Reshaping a minibinder against an ANTAR domain-containing protein

The surface this binder covers is made of helices and a short loop, where leucines, a phenylalanine and a methionine lie among charged side chains, several of them arginines. It belongs to an ANTAR domain-containing protein from Actinomycetes, and the sequence shown may be a single domain of that protein. All structures and outcomes here come from computation, and none was measured in an experiment.

Target sequence: MADTATIGILQERAVRHGETLSEQLQTALNSRVTIEQAKGVLAVTGGLSMNDAFTALRAYARSHNLMLGNVARALAERKLDPALLLPRRDHTS

Starting minibinder, 80 residues: PSKKEELARRIIERVQEAYPEESPLTPPAPVAKAIAEQVDSLEEAAELIYYIYDDFLGEKKLKLADKIEDIIWKTLKEVQ

Modelled complex:
């Protein structure tokens, strides 16, 4: 999966500029890698496009009253079975 | 400014106008620039913005996150 180097560059720029990026925004930007990793897991496991993978991730989080970031982290850490998020449409269409 | 930056700025401004007490992404212009530099597409920009609001609002405001999501996707469609 993708490296986290891009996140480090953004964090460095934001800190040095110093005026617009809150610590909350920095934390969210740093954890974006986890979202992309979770999308990749769903895309590979279910044969989904990256956009459809995000939709599945969001739908699961909303139906279970969970934060998107927590679901993504669980997938990336292999604590949540990606099959539970996949639609019954197995990409045969 | 790029289409990604314009999209991000427009989303943030619209959310701030609808929900002024829920404004973690301020001021909109510099934040939109930072977001645009981190993504490779309009869709990725919208997804990242949604994630930021989701994280900011937390589990106690998931219904508000849904309303913000509606703003995000509608704005994305306008740019495409």
């Amino acid at each position: 999966m993708a490296d986290t180097a891009t996140i480090g560059i953004l964090q460095e720029r934001a800190v040095r500029h110093g005026e617009t990026l809150s610590e909350q925004l920095q934390t969210a930007l740093n954890s974006r890698v986890t979202i992309e990793q979770a999308k990749g897991v769903l895309a590979v496991t279910g044969g989904l496009s990256m956009n459809d993978a995000f939709t599945a991730l969001r739908a699961y989080a909303r139906s279970h009253n969970l934060m998107l970031g927590n679901v993504a982290r669980a997938l990336a850490e292999r604590k949540l079975d990606p099959a539970l998020l996949l639609p019954r449409r197995d990409h045969t269409s | 400014p790029s289409k990604k930056e314009e999209l991000a700025r427009r989303i943030i401004e619209r959310v701030q106008e609808a929900y002024p007490e829920e404004s973690p992404l301020t001021p909109p212009a510099p934040v939109a620039k930072a977001i645009a530099e981190q993504v490779d597409s309009l869709e990725e920009a919208a997804e990242l913005i949604y994630y930021i609001y989701d994280d900011f609002l937390g589990e106690k405001k998931l219904k508000l996150a849904d309303k913000i999501e509606d703003i995000i996707w509608k704005t994305l469609k306008e740019v495409q």

At the start, the binder meets the target mainly through its third and fourth helices. Each variant makes one or two swaps in the baseline, meaning the best design so far, and is compared with it. Swaps always refer to binder positions.

1. Problem: What happens when p.Asp54Phe replaces a short acid in helix 3 with an aromatic ring? Solution: Predicted affinity is lower, so Asp54 stays. The aspartate lies against target Met67 and Leu68 and hydrogen bonds to the Leu68 backbone. Phenylalanine rests on target Arg62 instead, while binder Tyr51 picks up target Arg32. The ring cannot replace the hydrogen bond, and the new packing apparently fails to compensate.

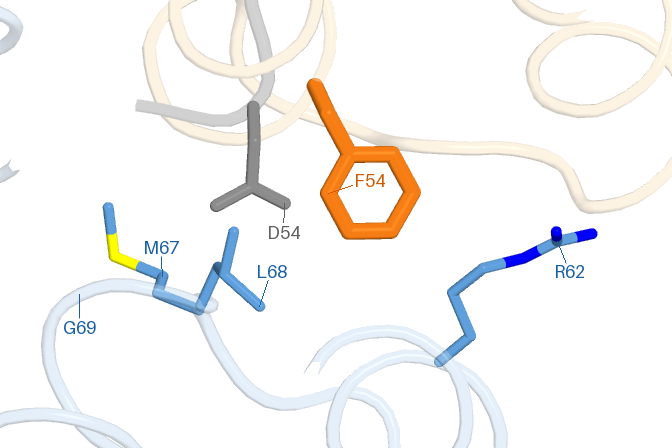
The p.Asp54Phe swap, with the old side chain in gray, the new one in orange and target Arg62, Met67, Leu68 and Gly69 in blue. Throughout, dashed lines are the polar contacts of just the one model drawn; only those that persist from model to model count as bonds in the text.

2. Problem: Does p.Pro1Glu, which puts an acid at the binder's N-terminus, alter the ranking? Solution: The ranking is essentially unchanged, and the swap is dropped. Neither residue keeps a steady contact with the target, so the new charge probably has nothing to act on.

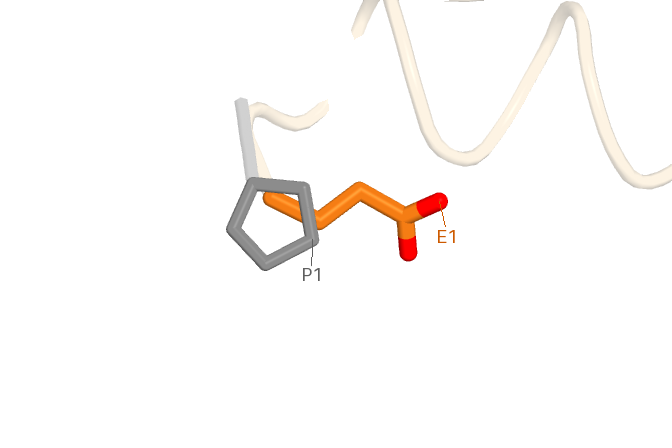
The p.Pro1Glu swap, with the old binder overlaid on the new pose and no target residue near enough to draw.

3. Problem: How does the design respond to p.Glu37Trp in helix 2? Solution: Predicted affinity stays about level, and Glu37 remains. Tryptophan offers a broad surface for burial, but like the glutamate it finds no lasting partner on the target.

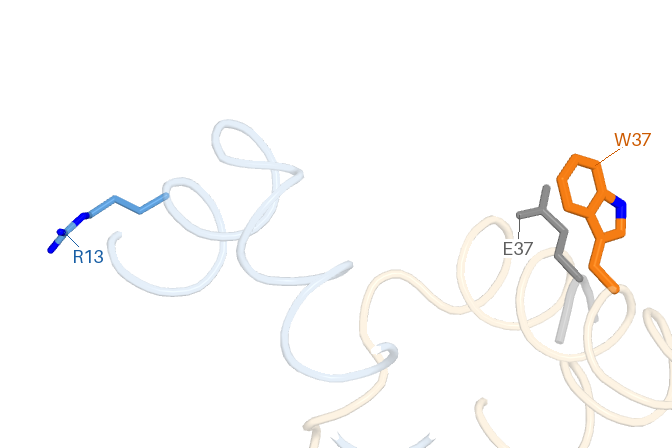
The p.Glu37Trp swap, shown with target Arg13.

4. Problem: What comes of pairing p.Val31Glu in helix 2 with p.Asp55Tyr in helix 3? Solution: The variant ranks alongside the baseline, and neither swap is kept. Binder Val31 has no steady contact, and Glu31 only grazes target Leu21. Binder Asp55 brushes target Met67, whereas Tyr55 settles against target Thr27. The two effects could be small or could cancel.

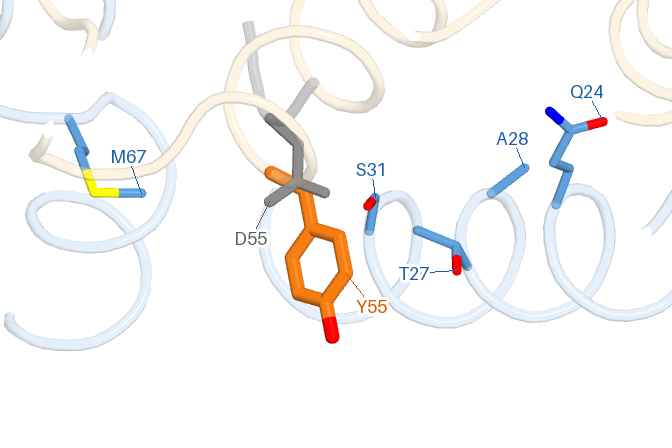
The p.Asp55Tyr swap among target Gln24, Thr27, Ala28, Ser31 and Met67.

5. Problem: What does p.Asp54Glu do by lengthening this helix 3 acid by one carbon? Solution: The modelled interface improves, and this variant becomes the baseline. Glutamate preserves the packing against target Met67 and Leu68 and the hydrogen bond to the Leu68 backbone. Binder Tyr51 gains target Arg32, but that also happens with Phe54, so it cannot be the whole explanation. The longer side chain may let the acid reach the backbone with less strain.

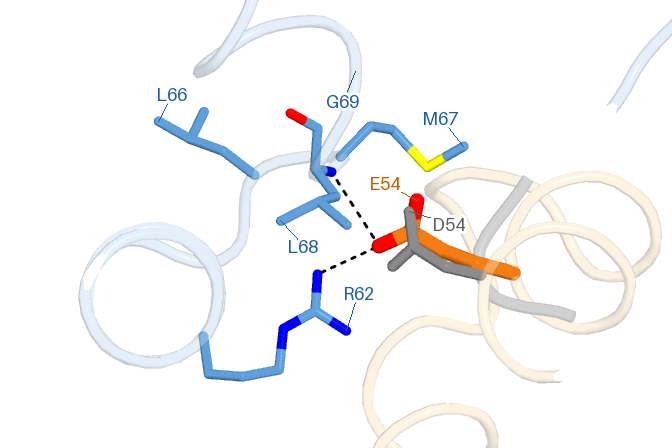
The p.Asp54Glu swap beside target Arg62 and the stretch from Leu66 to Gly69.

6. Problem: How does p.Ile52Gln, from branched hydrocarbon to polar amide in helix 3, compare? Solution: It ranks lower and is discarded. Both side chains touch target Ala28, but the binder shifts. Binder Leu48 leaves target Ala28, binder Tyr51 trades target Arg32 and Phe54 for Gly69, and binder Glu44 approaches the like charge of target Glu36. Isoleucine seems better suited to seating the helix on this nonpolar spot.

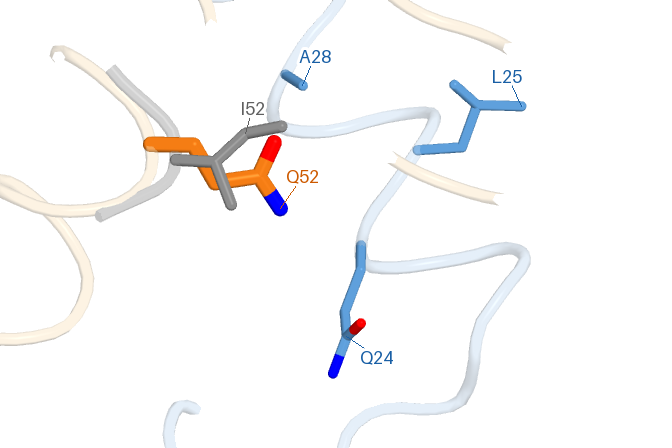
The p.Ile52Gln swap with target Gln24, Leu25 and Ala28.

7. Problem: One turn earlier in helix 3, what is the effect of p.Leu48Arg? Solution: The result is a predicted loss, and Leu48 is retained. Leucine sits against target Ala28 and Leu29. Arginine keeps the first contact but exchanges the second for target Arg32, bringing two positive charges together. Binder Tyr51 also loses target Arg32 and Phe54. Repulsion and disturbed nonpolar packing are both plausible causes.

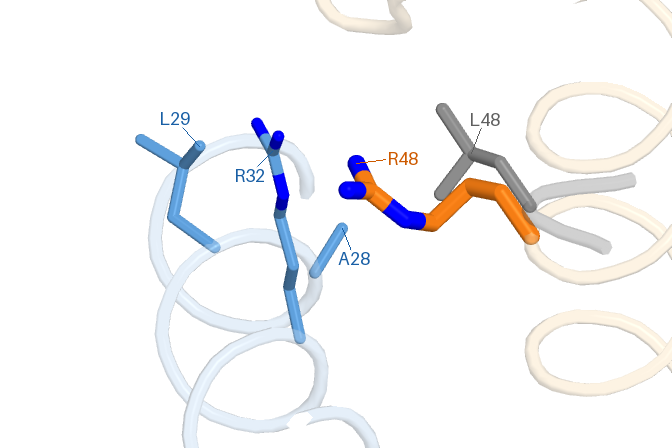
The p.Leu48Arg swap with target Ala28, Leu29 and Arg32.

8. Problem: What follows when p.Gly58Ala adds a methyl group to the loop between helices 3 and 4? Solution: The modelled interface deteriorates, so glycine stays. Either residue only skims target Met67, and the contacts do not explain the result. Glycine allows backbone angles that are costly for alanine, which might matter in this loop.

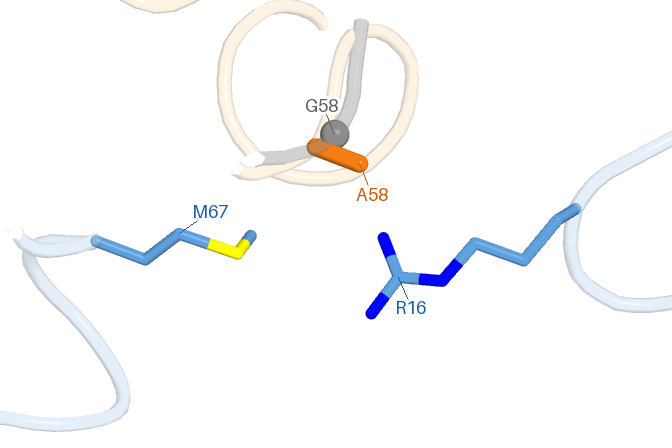
The p.Gly58Ala swap, shown with target Arg16 and Met67.

9. Problem: How does the design fare with p.Ala65Arg, a long, positive side chain in helix 4? Solution: Predicted affinity is much higher, and Arg65 joins Glu54 in the baseline. Alanine has no steady contact, while arginine hydrogen bonds to the backbone of target Leu66. Binder Tyr51 gains target Ala28, and binder Asp66 exchanges its salt bridge to target Arg62 for a backbone hydrogen bond. Loops often leave backbone carbonyls exposed, and arginine's reach and hydrogen bond donors probably supply another anchor on this one.

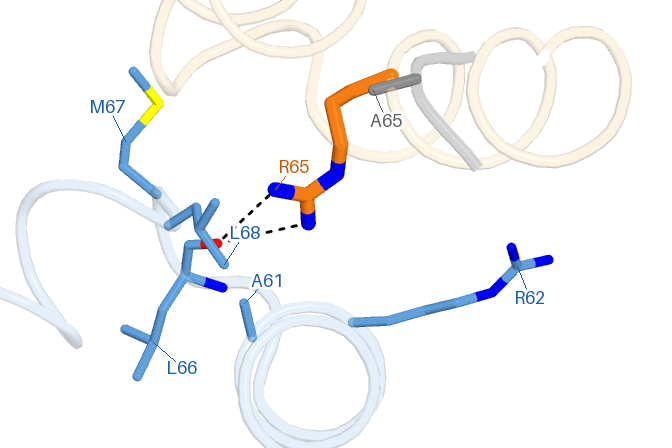
The p.Ala65Arg swap near target Ala61, Arg62, Leu66, Met67 and Leu68.

10. Problem: Does turning an amide into an acid with p.Gln38Glu in helix 2 make a difference? Solution: There is no clear predicted gain or loss, and the baseline stands. Both residues lean on target Leu29 and form a backbone hydrogen bond with target Arg32. Their similar shapes seem to serve equally, and the added charge yields no salt bridge.

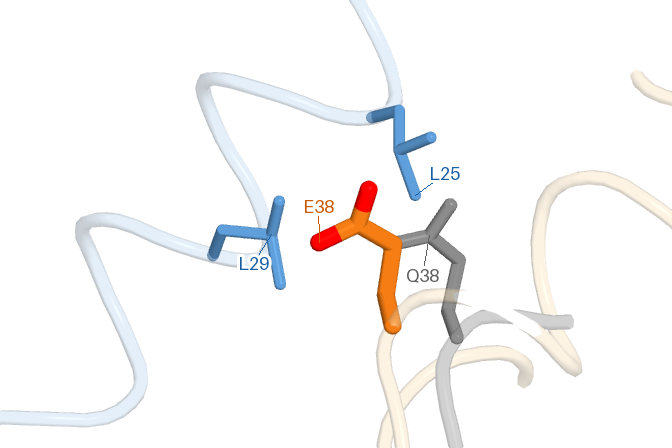
The p.Gln38Glu swap with target Leu25 and Leu29.

11. Problem: What happens when helix 2 receives both p.Val31Ala and p.Gln38His? Solution: The pair ranks higher, and both swaps are carried forward. In the baseline, binder Val31 now contacts target Leu21, and alanine does too. Histidine gives up the backbone hydrogen bond with target Arg32 but covers target Leu25 as well as Leu29, and binder Tyr50 gains target Phe54. A flat ring may suit these leucines, although neither swap can be credited alone.

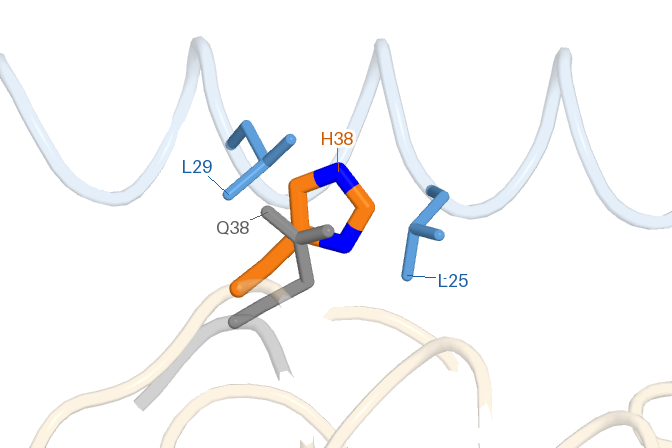
The p.Gln38His swap with target Leu25 and Leu29.

12. Problem: What is the result of removing two charges from helix 4 with p.Lys63Leu and p.Asp66Asn? Solution: The modelled interface is about as good as before, and the pair is set aside. Binder Lys63 has only a glancing contact with target Asn65, which leucine loses. Asparagine reproduces the aspartate's packing and backbone hydrogen bond with target Arg62, suggesting that this contact does not need a negative charge.

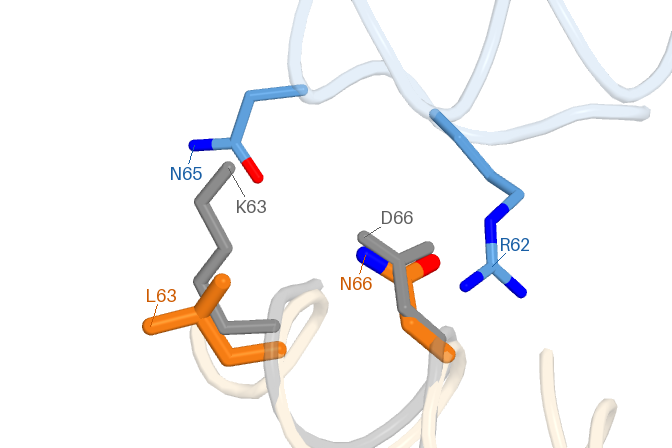
The p.Lys63Leu and p.Asp66Asn swaps with target Arg62 and Asn65.

13. Problem: How does p.Tyr51Trp in helix 3 work out together with p.Arg65Ala in helix 4? Solution: This variant ranks far lower and is rejected. Tryptophan keeps target Ala28, Ile35 and Leu68, loses Arg32 and Phe54, and adds Gly69 and a hydrogen bond to Ser31. Alanine removes the bond to the target Leu66 backbone, and binder Tyr50 parts from target Phe54. Undoing the earlier arginine swap could explain much of the drop, so the tryptophan's own effect remains uncertain.

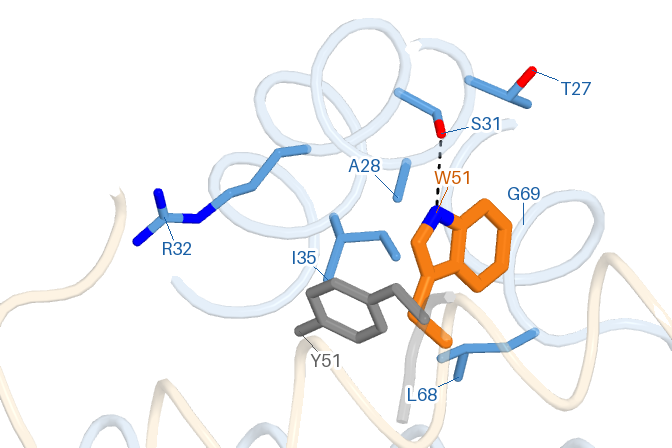
The p.Tyr51Trp swap among target Ala28, Ser31, Arg32, Ile35, Leu68 and Gly69.

14. Problem: What does p.Leu48Ala do by shortening a helix 3 side chain while keeping it nonpolar? Solution: It brings a large predicted loss, and leucine stays. Binder Leu48 now nestles against target Leu25, Ala28 and Leu29, and alanine holds none of them. Binder Ile52 picks up target Leu25, but binder Pro24, Tyr51 and Asp55 lose contacts with target Gln24, Leu68 and Thr27, respectively. Taken with the arginine variant, this suggests that the site needs both bulk and nonpolar character.

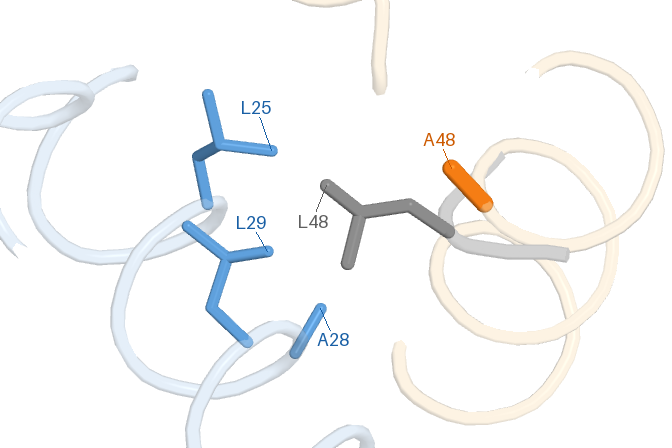
The p.Leu48Ala swap with target Leu25, Ala28 and Leu29.

15. Problem: Where does a variant with p.Glu47Trp in helix 3 and p.Lys63Thr in helix 4 rank? Solution: It ranks much lower, leaving the baseline as it is. Binder Glu47 forms a salt bridge with target Lys39 and touches Phe54, though it lies near the like charge of target Glu36. Tryptophan loses the bridge and lies on target Phe54 and Arg58. Binder Tyr50 loses both of those partners and binder Trp73 loses Phe54, as if crowded out. Threonine gives up only a faint contact with target Asn65, so the tryptophan is the likelier cause, though it is not tested alone.

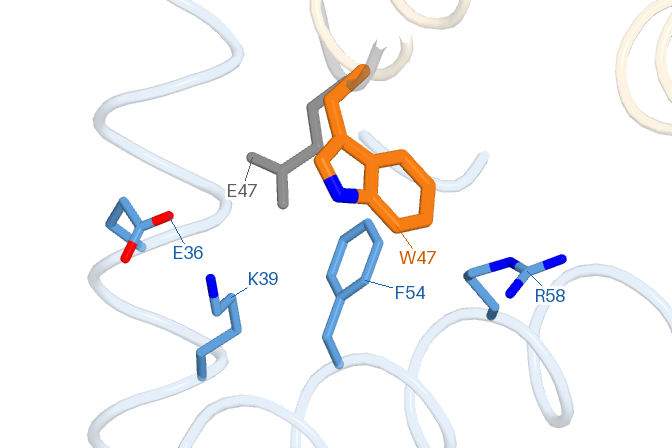
The p.Glu47Trp swap with target Glu36, Lys39, Phe54 and Arg58.

16. Problem: What happens when p.Arg65Tyr places an aromatic ring in helix 4? Solution: The modelled interface deteriorates sharply, and arginine is kept. Tyrosine rests against target Arg62 but lacks the hydrogen bond to the Leu66 backbone. Binder Leu62 also loses target Leu66, and binder Tyr50 loses target Phe54. Since both alanine and tyrosine trail arginine, the backbone bond appears to matter more than filling the space.

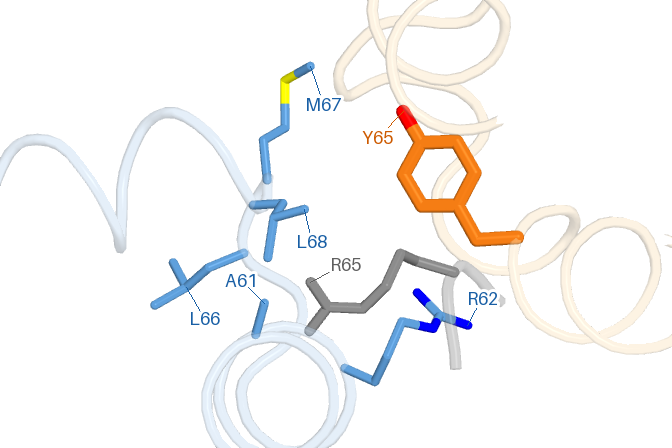
The p.Arg65Tyr swap near target Ala61, Arg62, Leu66, Met67 and Leu68.

The best design overall is variant 11, which carries p.Val31Ala, p.Gln38His, p.Asp54Glu and p.Ala65Arg. It ranks far higher than the starting design, and its interface is predicted with confidence.

Final sequence: PSKKEELARRIIERVQEAYPEESPLTPPAPAAKAIAEHVDSLEEAAELIYYIYEDFLGEKKLKLRDKIEDIIWKTLKEVQ

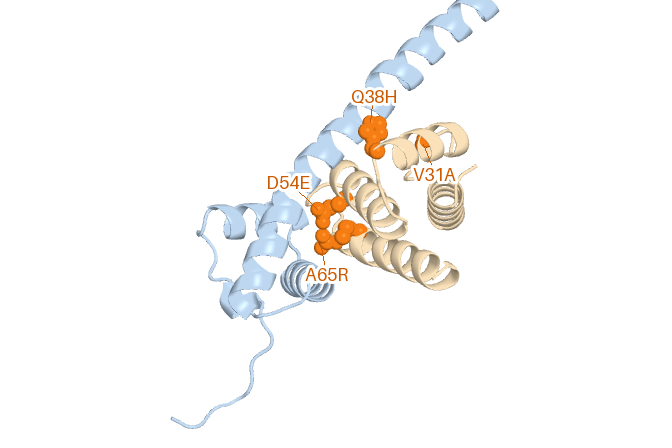
The whole final complex, with the target in pale blue, the binder in pale orange and the side chains that differ from the start as orange spheres.

For this target, the predictions favor a binder that hydrogen bonds to the backbone around target Leu66 and Leu68. Arginine suits binder position 65 far better than alanine or tyrosine. At binder position 54, glutamate leads aspartate, which leads phenylalanine.

They also favor substantial nonpolar side chains over target Leu25, Ala28 and Leu29, supplied by binder Leu48 and Ile52, with His38 and Ala31 supported as a pair. Binder Tyr50, Tyr51 and Trp73 gather around target Phe54. Binder Glu47 pairs with target Lys39, and binder Glu69 and Asp70 meet the positive patch at target Arg58 and Arg62. These aromatic and acidic contacts appear in the model, but no variant isolates their value.

The changes to avoid, according to the predictions, are shrinking binder Leu48 or making it positive, making Ile52 polar, replacing the loop's Gly58 with alanine, and trading either backbone anchor for an aromatic ring. A bulky ring at binder position 47 is also suspect, while swaps at positions with no steady contact offer little unless the new side chain reaches a partner on the target.